# A nanobody against a Paracoccus cupin

The surface covered by this nanobody had three parts: a strand and loop near the target's N-terminus, one face of a helix, and a loop near the C-terminus. The target was a cupin type-1 domain-containing protein from Paracoccus, possibly a single domain of it.

Target sequence: MSAPLLYSNVTPMRGEAAAQWFITTFAVNGWSGAWRGPIDEAPHYHLNSHKVLGIFEGEADLQFGGPGGQVLRVRAGDVVVIAAGLAHAMIAASDPFEAIGATPGGLRPDLHYGGGAPAPAPLRPRADPVLGPGRGFVA

Starting nanobody: QVQLQESGGGLVQPGGSLRLSCAASGTIDSLAHAGWYRQAPGKERELVASINSADLASYAESVEGRFTISRDNVKNTLYLQMNSLKPEDTAMYYCRDVATNSWGQGTQVTVSS

Modelled complex:
């Protein structure tokens, strides 16, 4: 399992404009099926797919790899890429906190609770959700 | 790594225009997602404009309609066209390449009569 990939402060937009910008940016790079909402407070992971989150309102502390794992502060304008199998949880958040989620090919992520597990064959993205082909997550 | 060099700053009167440039060297894939940030004295650095790999731009509300970000992939150069400049635009302007989290040294923009 790898650490999450954080792209801090990559758009100055906020609110609904930022949400739409994230949806479009991710979709152009093949990350689609966008949804919005909070992040589960319990440690959870997805085995079938990678996931990208674009934060468009507020800020939060996200913990990765289960209890005792790395904690990253995210805020509006940030993007985080979470590999399949990597556990994550929102352990603190502002009110409000809102994010756009998307997946390679728009695949609906499965849901597993716990500290994570190796993902056997997640759908392989053709491009990084922010940087495009050959960079970042797909370098 | 990538090296970034900004130019085009200067002193300008309110209502004037400037065009900033940021030349990238080092890696062939630089500036795929890049932005212009600014820092006024006593303030935190803020993102004013960004452009992604598909040429989709985004702007801070304070500059929307006045600033235009663009990129020349052949010259590996990022631009910021700044029109209708105001005293509150006075700041050091920095270019950033997101992939490498690299920053230039900045170019000063001063808007005063």
């Amino acid at each position: 399992m790898s650490a999450p990939l954080l792209y801090s402060n990559v758009t100055p937009m906020r609110g609904e404009a930022a949400a739409q910008w994230f949806i479009t940016t991710f979709a152009v790079n093949g990350w689609s099926g966008a949804w919005r909402g909070p992040i589960d407070e319990a440690p959870h992971y997805h085995l079938n797919s990678h996931k990208v989150l674009g934060i468009f309102e507020g800020e939060a502390d996200l913990q990765f790899g289960g209890p005792g794992g790395q904690v990253l502060r995210v805020r509006a304008g940030d993007v985080v890429v979470i590999a399949a199998g990597l556990a994550h949880a929102m352990i603190a958040a502002s009110d409000p906190f809102e994010a756009i989620g998307a997946t390679p090919g728009g695949l609906r992520p499965d849901l597993h609770y716990g500290g994570g597990a190796p993902a056997p064959a997640p759908l392989r993205p053709r491009a990084d959700p922010v940087l495009g082909p050959g960079r970042g997550f797909v370098a | 790594q990538v090296q970034l060099q900004e130019s085009g700053g200067g002193l300008v009167q309110p209502g004037g225009s400037l065009r900033l440039s940021c030349a990238a060297s080092g890696t062939i894939d630089s500036l795929a997602h890049a932005g212009w940030y600014r820092q006024a004295p006593g303030k935190e650095r803020e993102l004013v404009a960004s452009i992604n790999s598909a040429d989709l731009a985004s702007y801070a509300e304070s500059v929307e309609g006045r600033f235009t970000i663009s990129r020349d992939n052949v010259k590996n150069t990022l631009y910021l066209q700044m029109n209708s400049l105001k005293p509150e635009d006075t700041a050091m302007y920095y270019c950033r390449d997101v992939a490498t989290n690299s920053w230039g040294q900045g170019t000063q923009v001063t808007v005063s009569s």

All structures and binding outcomes here were computed, and none was measured. Numbering runs sequentially along each chain and follows no antibody scheme. Each design introduced mutations into the best nanobody so far, called the parent sequence.

## Contacts with the loops and helix

The thing to know about D29E with R96L is that the pair weakened the predicted interaction. In the binder's CDR1, Asp29 had formed a salt bridge and a backbone hydrogen bond with target Arg135, which Glu29 only grazed. In CDR3, Arg96 had hydrogen-bonded to the backbone of target Ser8 and Asn9, something a leucine side chain cannot do. Either loss could have mattered, and the parent sequence stayed.

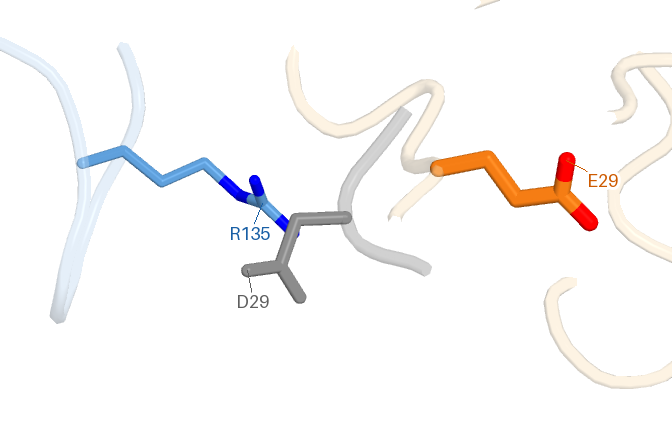
D29E beside target Arg135, with the old side chain gray, the new one orange and target residues blue. Here and below, any dashes link polar atoms that lie close in one sampled model; the text counts only contacts that most of the models share.

S50I, N52E and R96K on the target: a large predicted impairment, so none was kept. The original binder residues had hydrogen-bonded to the target, Ser50 to the backbone of Val10, Asn52 to helical Thr25, and Arg96 to the backbone of Ser8 and Asn9. The mutant could not be placed reliably, leaving no new contacts to interpret.

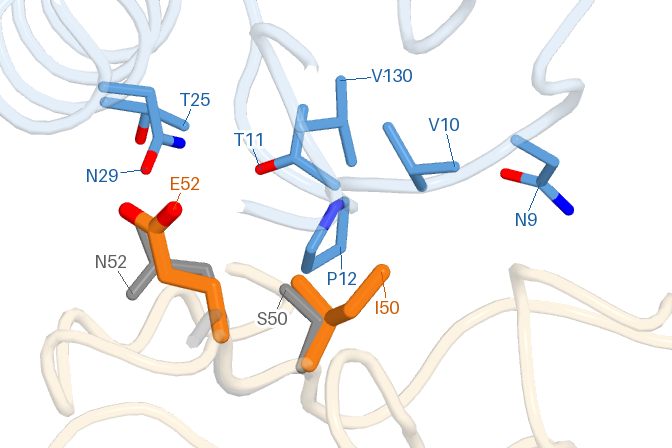
N52E and S50I laid onto the parent's pose, near target Val10, Thr11, Thr25 and Asn29.

D29Y with A57S seemed to leave predicted affinity intact, and the parent sequence was retained. Binder Tyr29 gave up aspartate's bonds to target Arg135, while Ser57 in CDR2, like alanine before it, only brushed target Trp21. This suggested that the salt bridge was dispensable, and that R96L had been the costlier partner of D29E.

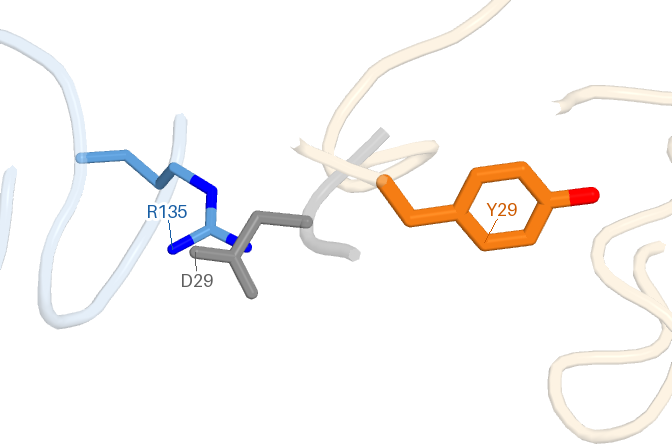
D29Y beside target Arg135.

## CDR1 and CDR2 around the helix

The S53T and A57P changes seemed to help predicted binding, and both entered the parent sequence. In CDR2, Ser53 had skimmed the target, whereas Thr53, with its extra methyl group, rested against target Leu131. Binder Pro57 made only glancing contact with target Trp21, though proline may have stiffened the backbone. Their contributions could not be separated.

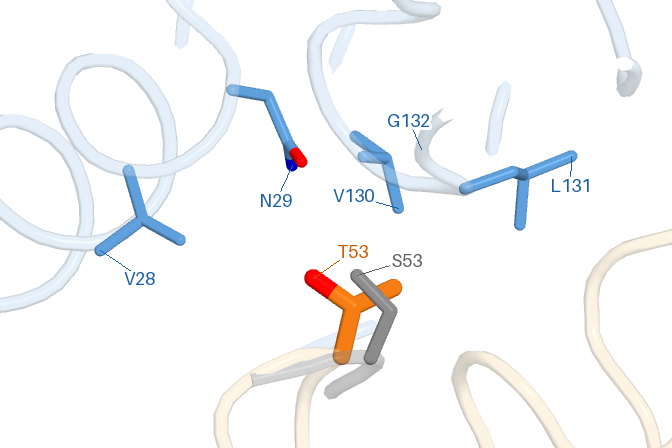
S53T among target Val28, Asn29, Val130, Leu131 and Gly132.

The thing to know about H33F is that it strengthened the modelled interaction, and it was carried forward. In CDR1, His33 had lain against target Val10, Trp21 and Val130 and hydrogen-bonded to the Val10 backbone. Phenylalanine kept the packing without that bond, so this largely nonpolar pocket probably preferred a more hydrophobic ring. Elsewhere, binder Thr53 gained a hydrogen bond to target Asn29, and binder Val98 lost its contact with target Tyr7.

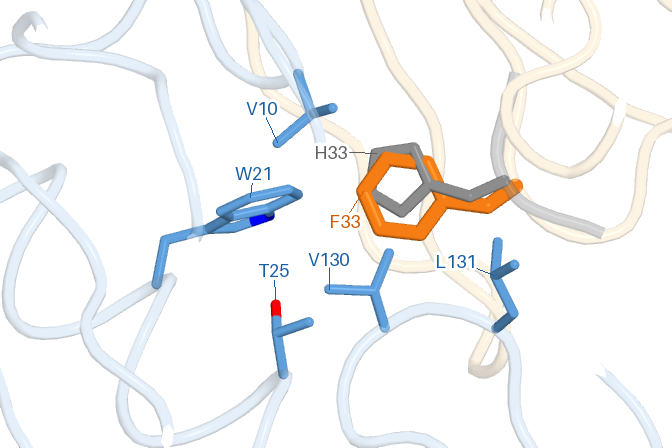
H33F among target Val10, Trp21, Thr25, Val130 and Leu131.

I28V, A32V and L56S on the target: a predicted improvement, and all three joined the parent sequence. In CDR1, Val32 leaned on target Arg135, where the smaller Ala32 by then had no lasting contact, and position 28 remained peripheral. In CDR2, Ser56 traded leucine's packing against target Thr24 for hydrogen bonds with target Trp21. This design alone could not apportion the gain.

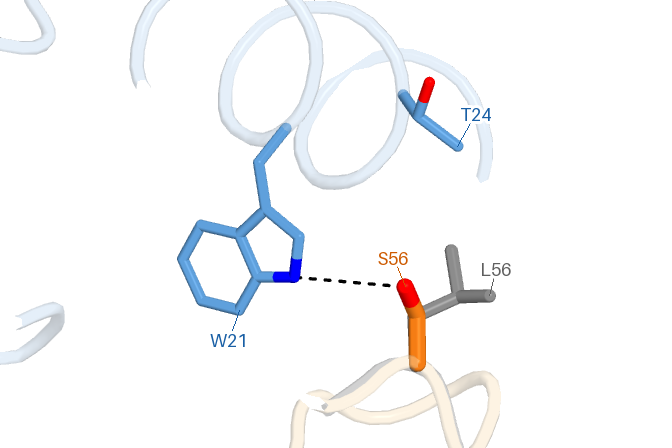
L56S beside target Trp21 and Thr24.

F33W with N52R seemed to diminish predicted affinity sharply, and both were dropped. Binder Trp33 touched target Leu131 in place of Trp21. Binder Arg52 kept a hydrogen bond to target Thr25 and reached the backbone of target Val130, but also left Trp21. Binder Ser50 lost its bond to target Val10. The larger side chains may have crowded the interface out of register.

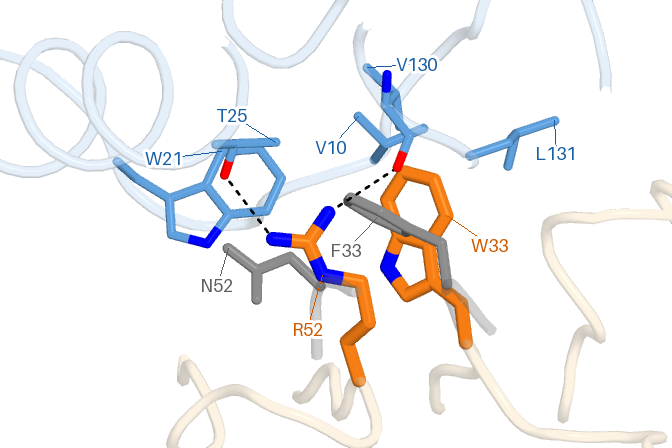
F33W and N52R among target Val10, Trp21, Thr25, Val130 and Leu131.

## Between the helix and the N-terminal loop

The F33L and S58K changes seemed to hurt predicted binding and were not kept. Binder Leu33 lost the ring's contact with target Trp21 and met Leu131 instead. In CDR2, Lys58 lay along target Pro12, Met13 and Trp21 but lacked serine's hydrogen bond to target Thr11. The bond from binder Ser50 to the target backbone also disappeared. Either mutation could have been responsible.

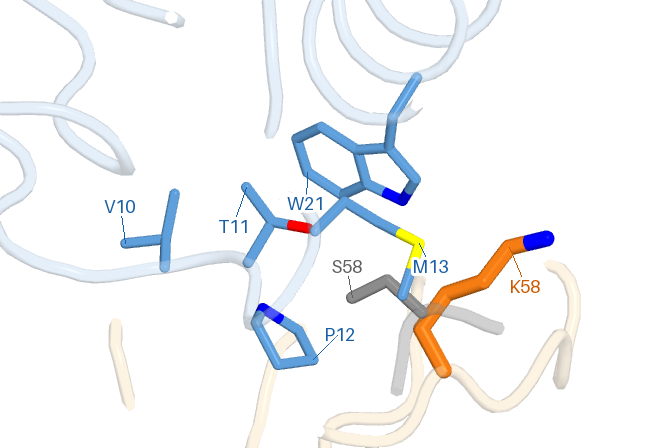
S58K beside target Val10, Thr11, Pro12, Met13 and Trp21.

The thing to know about F33K, N52D and A99L is that together they greatly weakened the predicted interaction, so the parent sequence stood. Binder Phe33 and Asn52 had contacted target Trp21, and Ala99 in CDR3 had touched target Leu131. No trustworthy arrangement emerged for the mutant. Placing charges in and beside a nonpolar pocket was a plausible cause, but no new contacts could confirm it.

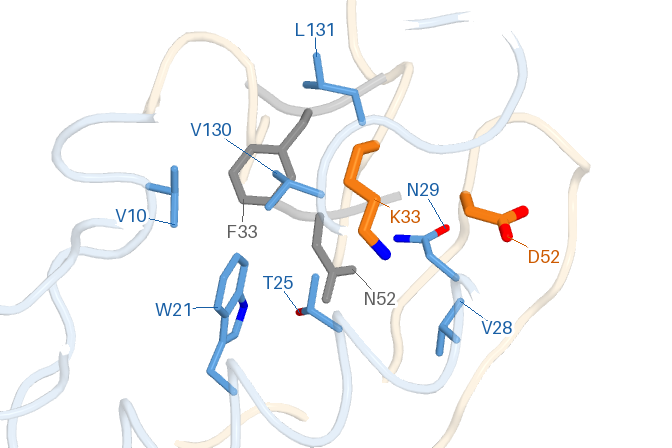
F33K and N52D with target Val10, Trp21, Thr25 and Val130.

S58V on the target: a predicted impairment, and it was discarded. Valine has no hydroxyl, so the hydrogen bond to target Thr11 was lost, and the side chain settled against target Pro12 and Met13 without Trp21. Binder Asn52 also lost its hold on target Trp21 and Thr25. As with lysine, packing apparently could not replace a small, well-placed polar group.

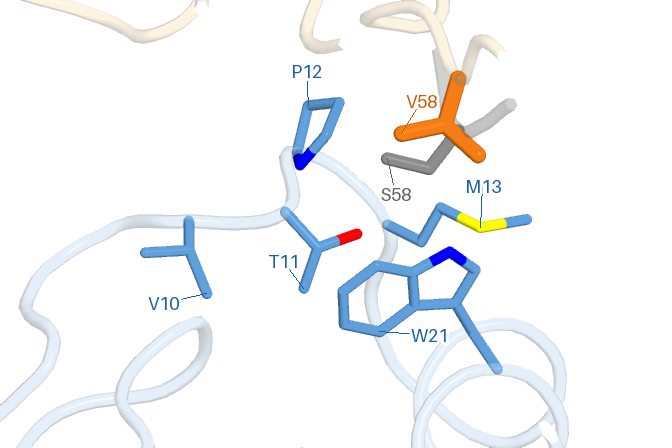
S58V beside target Val10, Thr11, Pro12, Met13 and Trp21.

S50G, Y59R and R96Q seemed to diminish predicted affinity and were set aside. Neither Gly50 nor Gln96 of the binder held a stable contact, so the bonds from those positions to the backbone of target Ser8, Asn9 and Val10 were gone. Binder position 59 stayed marginal, near target Pro12 and Met13, making those lost bonds the likelier explanation.

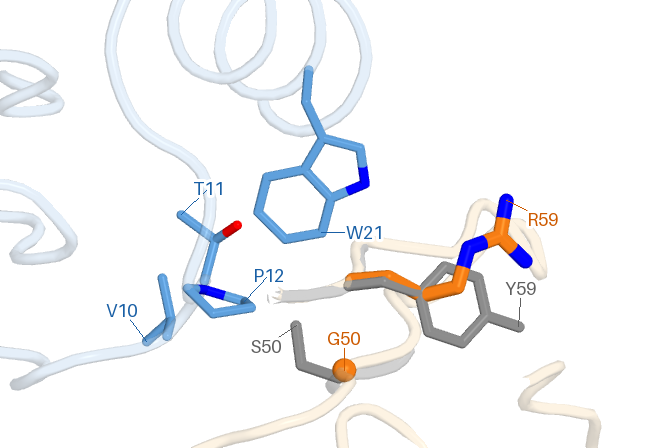
S50G and Y59R near target Val10, Thr11, Pro12 and Trp21.

The F33W and P57E changes seemed to hurt modelled binding, leaving the parent sequence in place. Binder Trp33 kept phenylalanine's partners, adding target Thr25 and a hydrogen bond to the target's Val10 backbone. However, Glu57 lost the backbone hydrogen bond that binder Pro57 had by then formed with target Trp21, and binder Asn52, Thr53 and Ala54 all lost contacts with the helix. A loosened CDR2 may have outweighed the local gains.

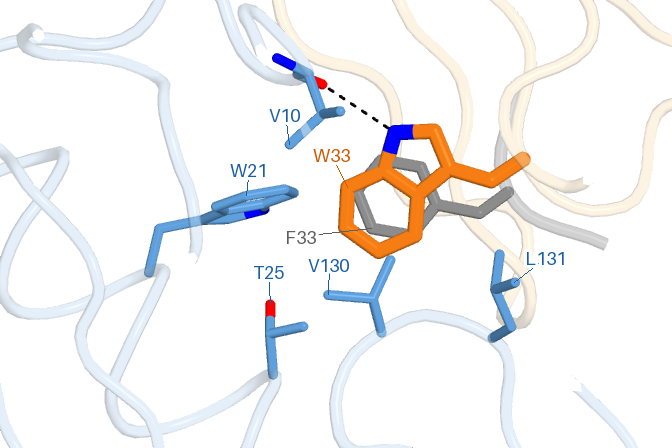
F33W among target Val10, Trp21, Thr25, Val130 and Leu131.

## The rim and the center

The thing to know about V28T is that it left the predicted interaction essentially alone, and it was not adopted. Binder Val28 had scarcely reached target Arg135, and the similarly shaped threonine made no persistent contact. Binder Asp29 regained its salt bridge to Arg135 without evident benefit.

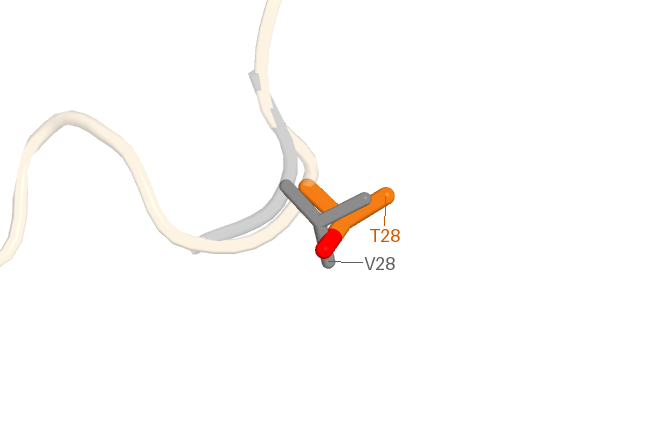
V28T, with no target residue close enough to be drawn.

S56L on the target: a probable wash in the predictions, so serine stayed. Restoring the binder's original leucine exchanged hydrogen bonds with target Trp21 for packing against target Trp21 and Thr24, and either arrangement seemed to serve. The earlier gain from I28V, A32V and L56S therefore probably arose in CDR1, perhaps from Val32, which was never tested alone.

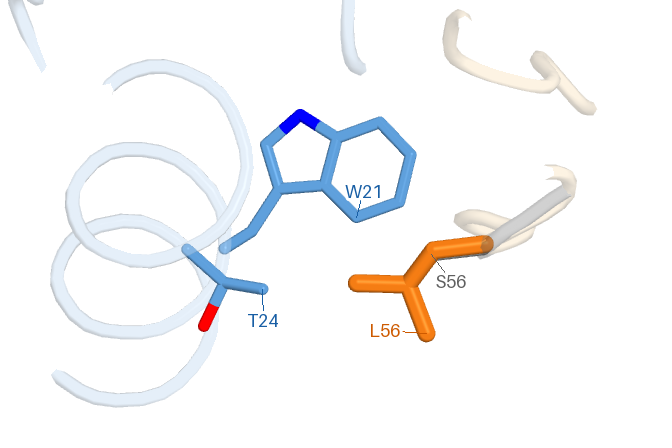
S56L beside target Trp21 and Thr24.

F33N, S58W and R96Q seemed to diminish predicted affinity severely and were rejected. They removed the binder's ring from the nonpolar pocket, its hydroxyl from target Thr11, and its arginine from the backbone of target Ser8 and Asn9. The mutant's placement was too uncertain to show which loss mattered most.

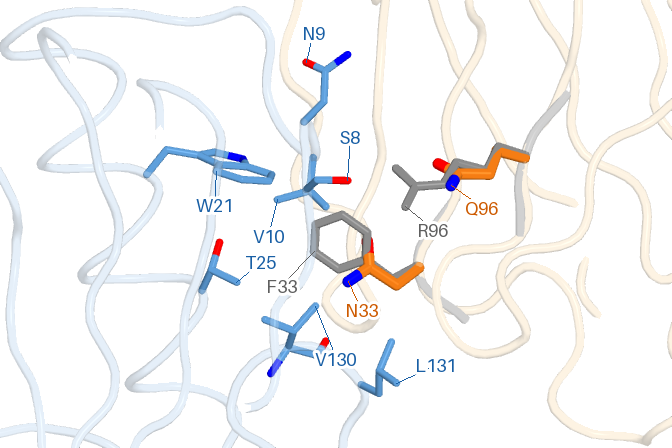
F33N and R96Q laid onto the parent's pose, near target Ser8, Asn9, Val10, Trp21 and Val130.

## The whole interface

The best design carried I28V, A32V, H33F, S53T, L56S and A57P. It was predicted to bind far better than the starting nanobody, with a confidently modelled interface.

Final nanobody: QVQLQESGGGLVQPGGSLRLSCAASGTVDSLVFAGWYRQAPGKERELVASINTADSPSYAESVEGRFTISRDNVKNTLYLQMNSLKPEDTAMYYCRDVATNSWGQGTQVTVSS

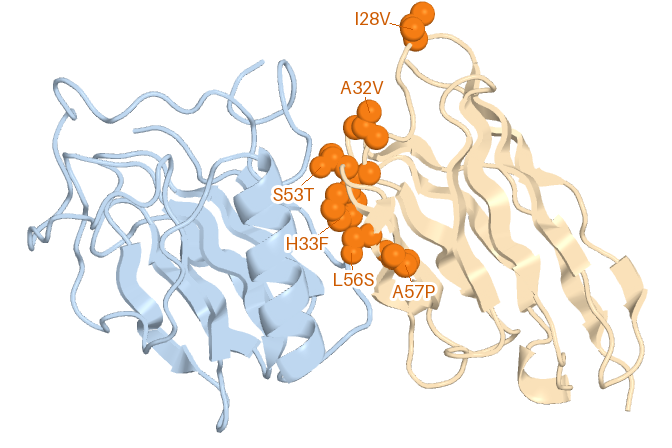
The final complex, with the target pale blue, the binder pale orange and the side chains that differ from the start as orange spheres.

The predictions favored phenylalanine at binder position 33, against target Val10, Trp21 and Val130, and serine at 58, hydrogen-bonded to target Thr11. Single mutations supported both choices. Combined mutations suggested keeping binder Ser50 and Arg96 as hydrogen-bond partners for the backbone of the target's N-terminal loop, and a compact, neutral Asn52 against the helix. Binder Val32, Thr53 and Pro57 accompanied gains without earning individual credit. Framework Tyr37 and Leu47 also engaged the N-terminal loop but were never varied, while binder positions 28, 29 and 56 tolerated some change.

The predictions disfavored designs that put charge or extra bulk at binder positions 33, 52 and 58, or removed the hydrogen bonds from 50 and 96. Overall, they favored a modest hydrophobic ring in the pocket, surrounded by polar side chains that held the target's loop and helix.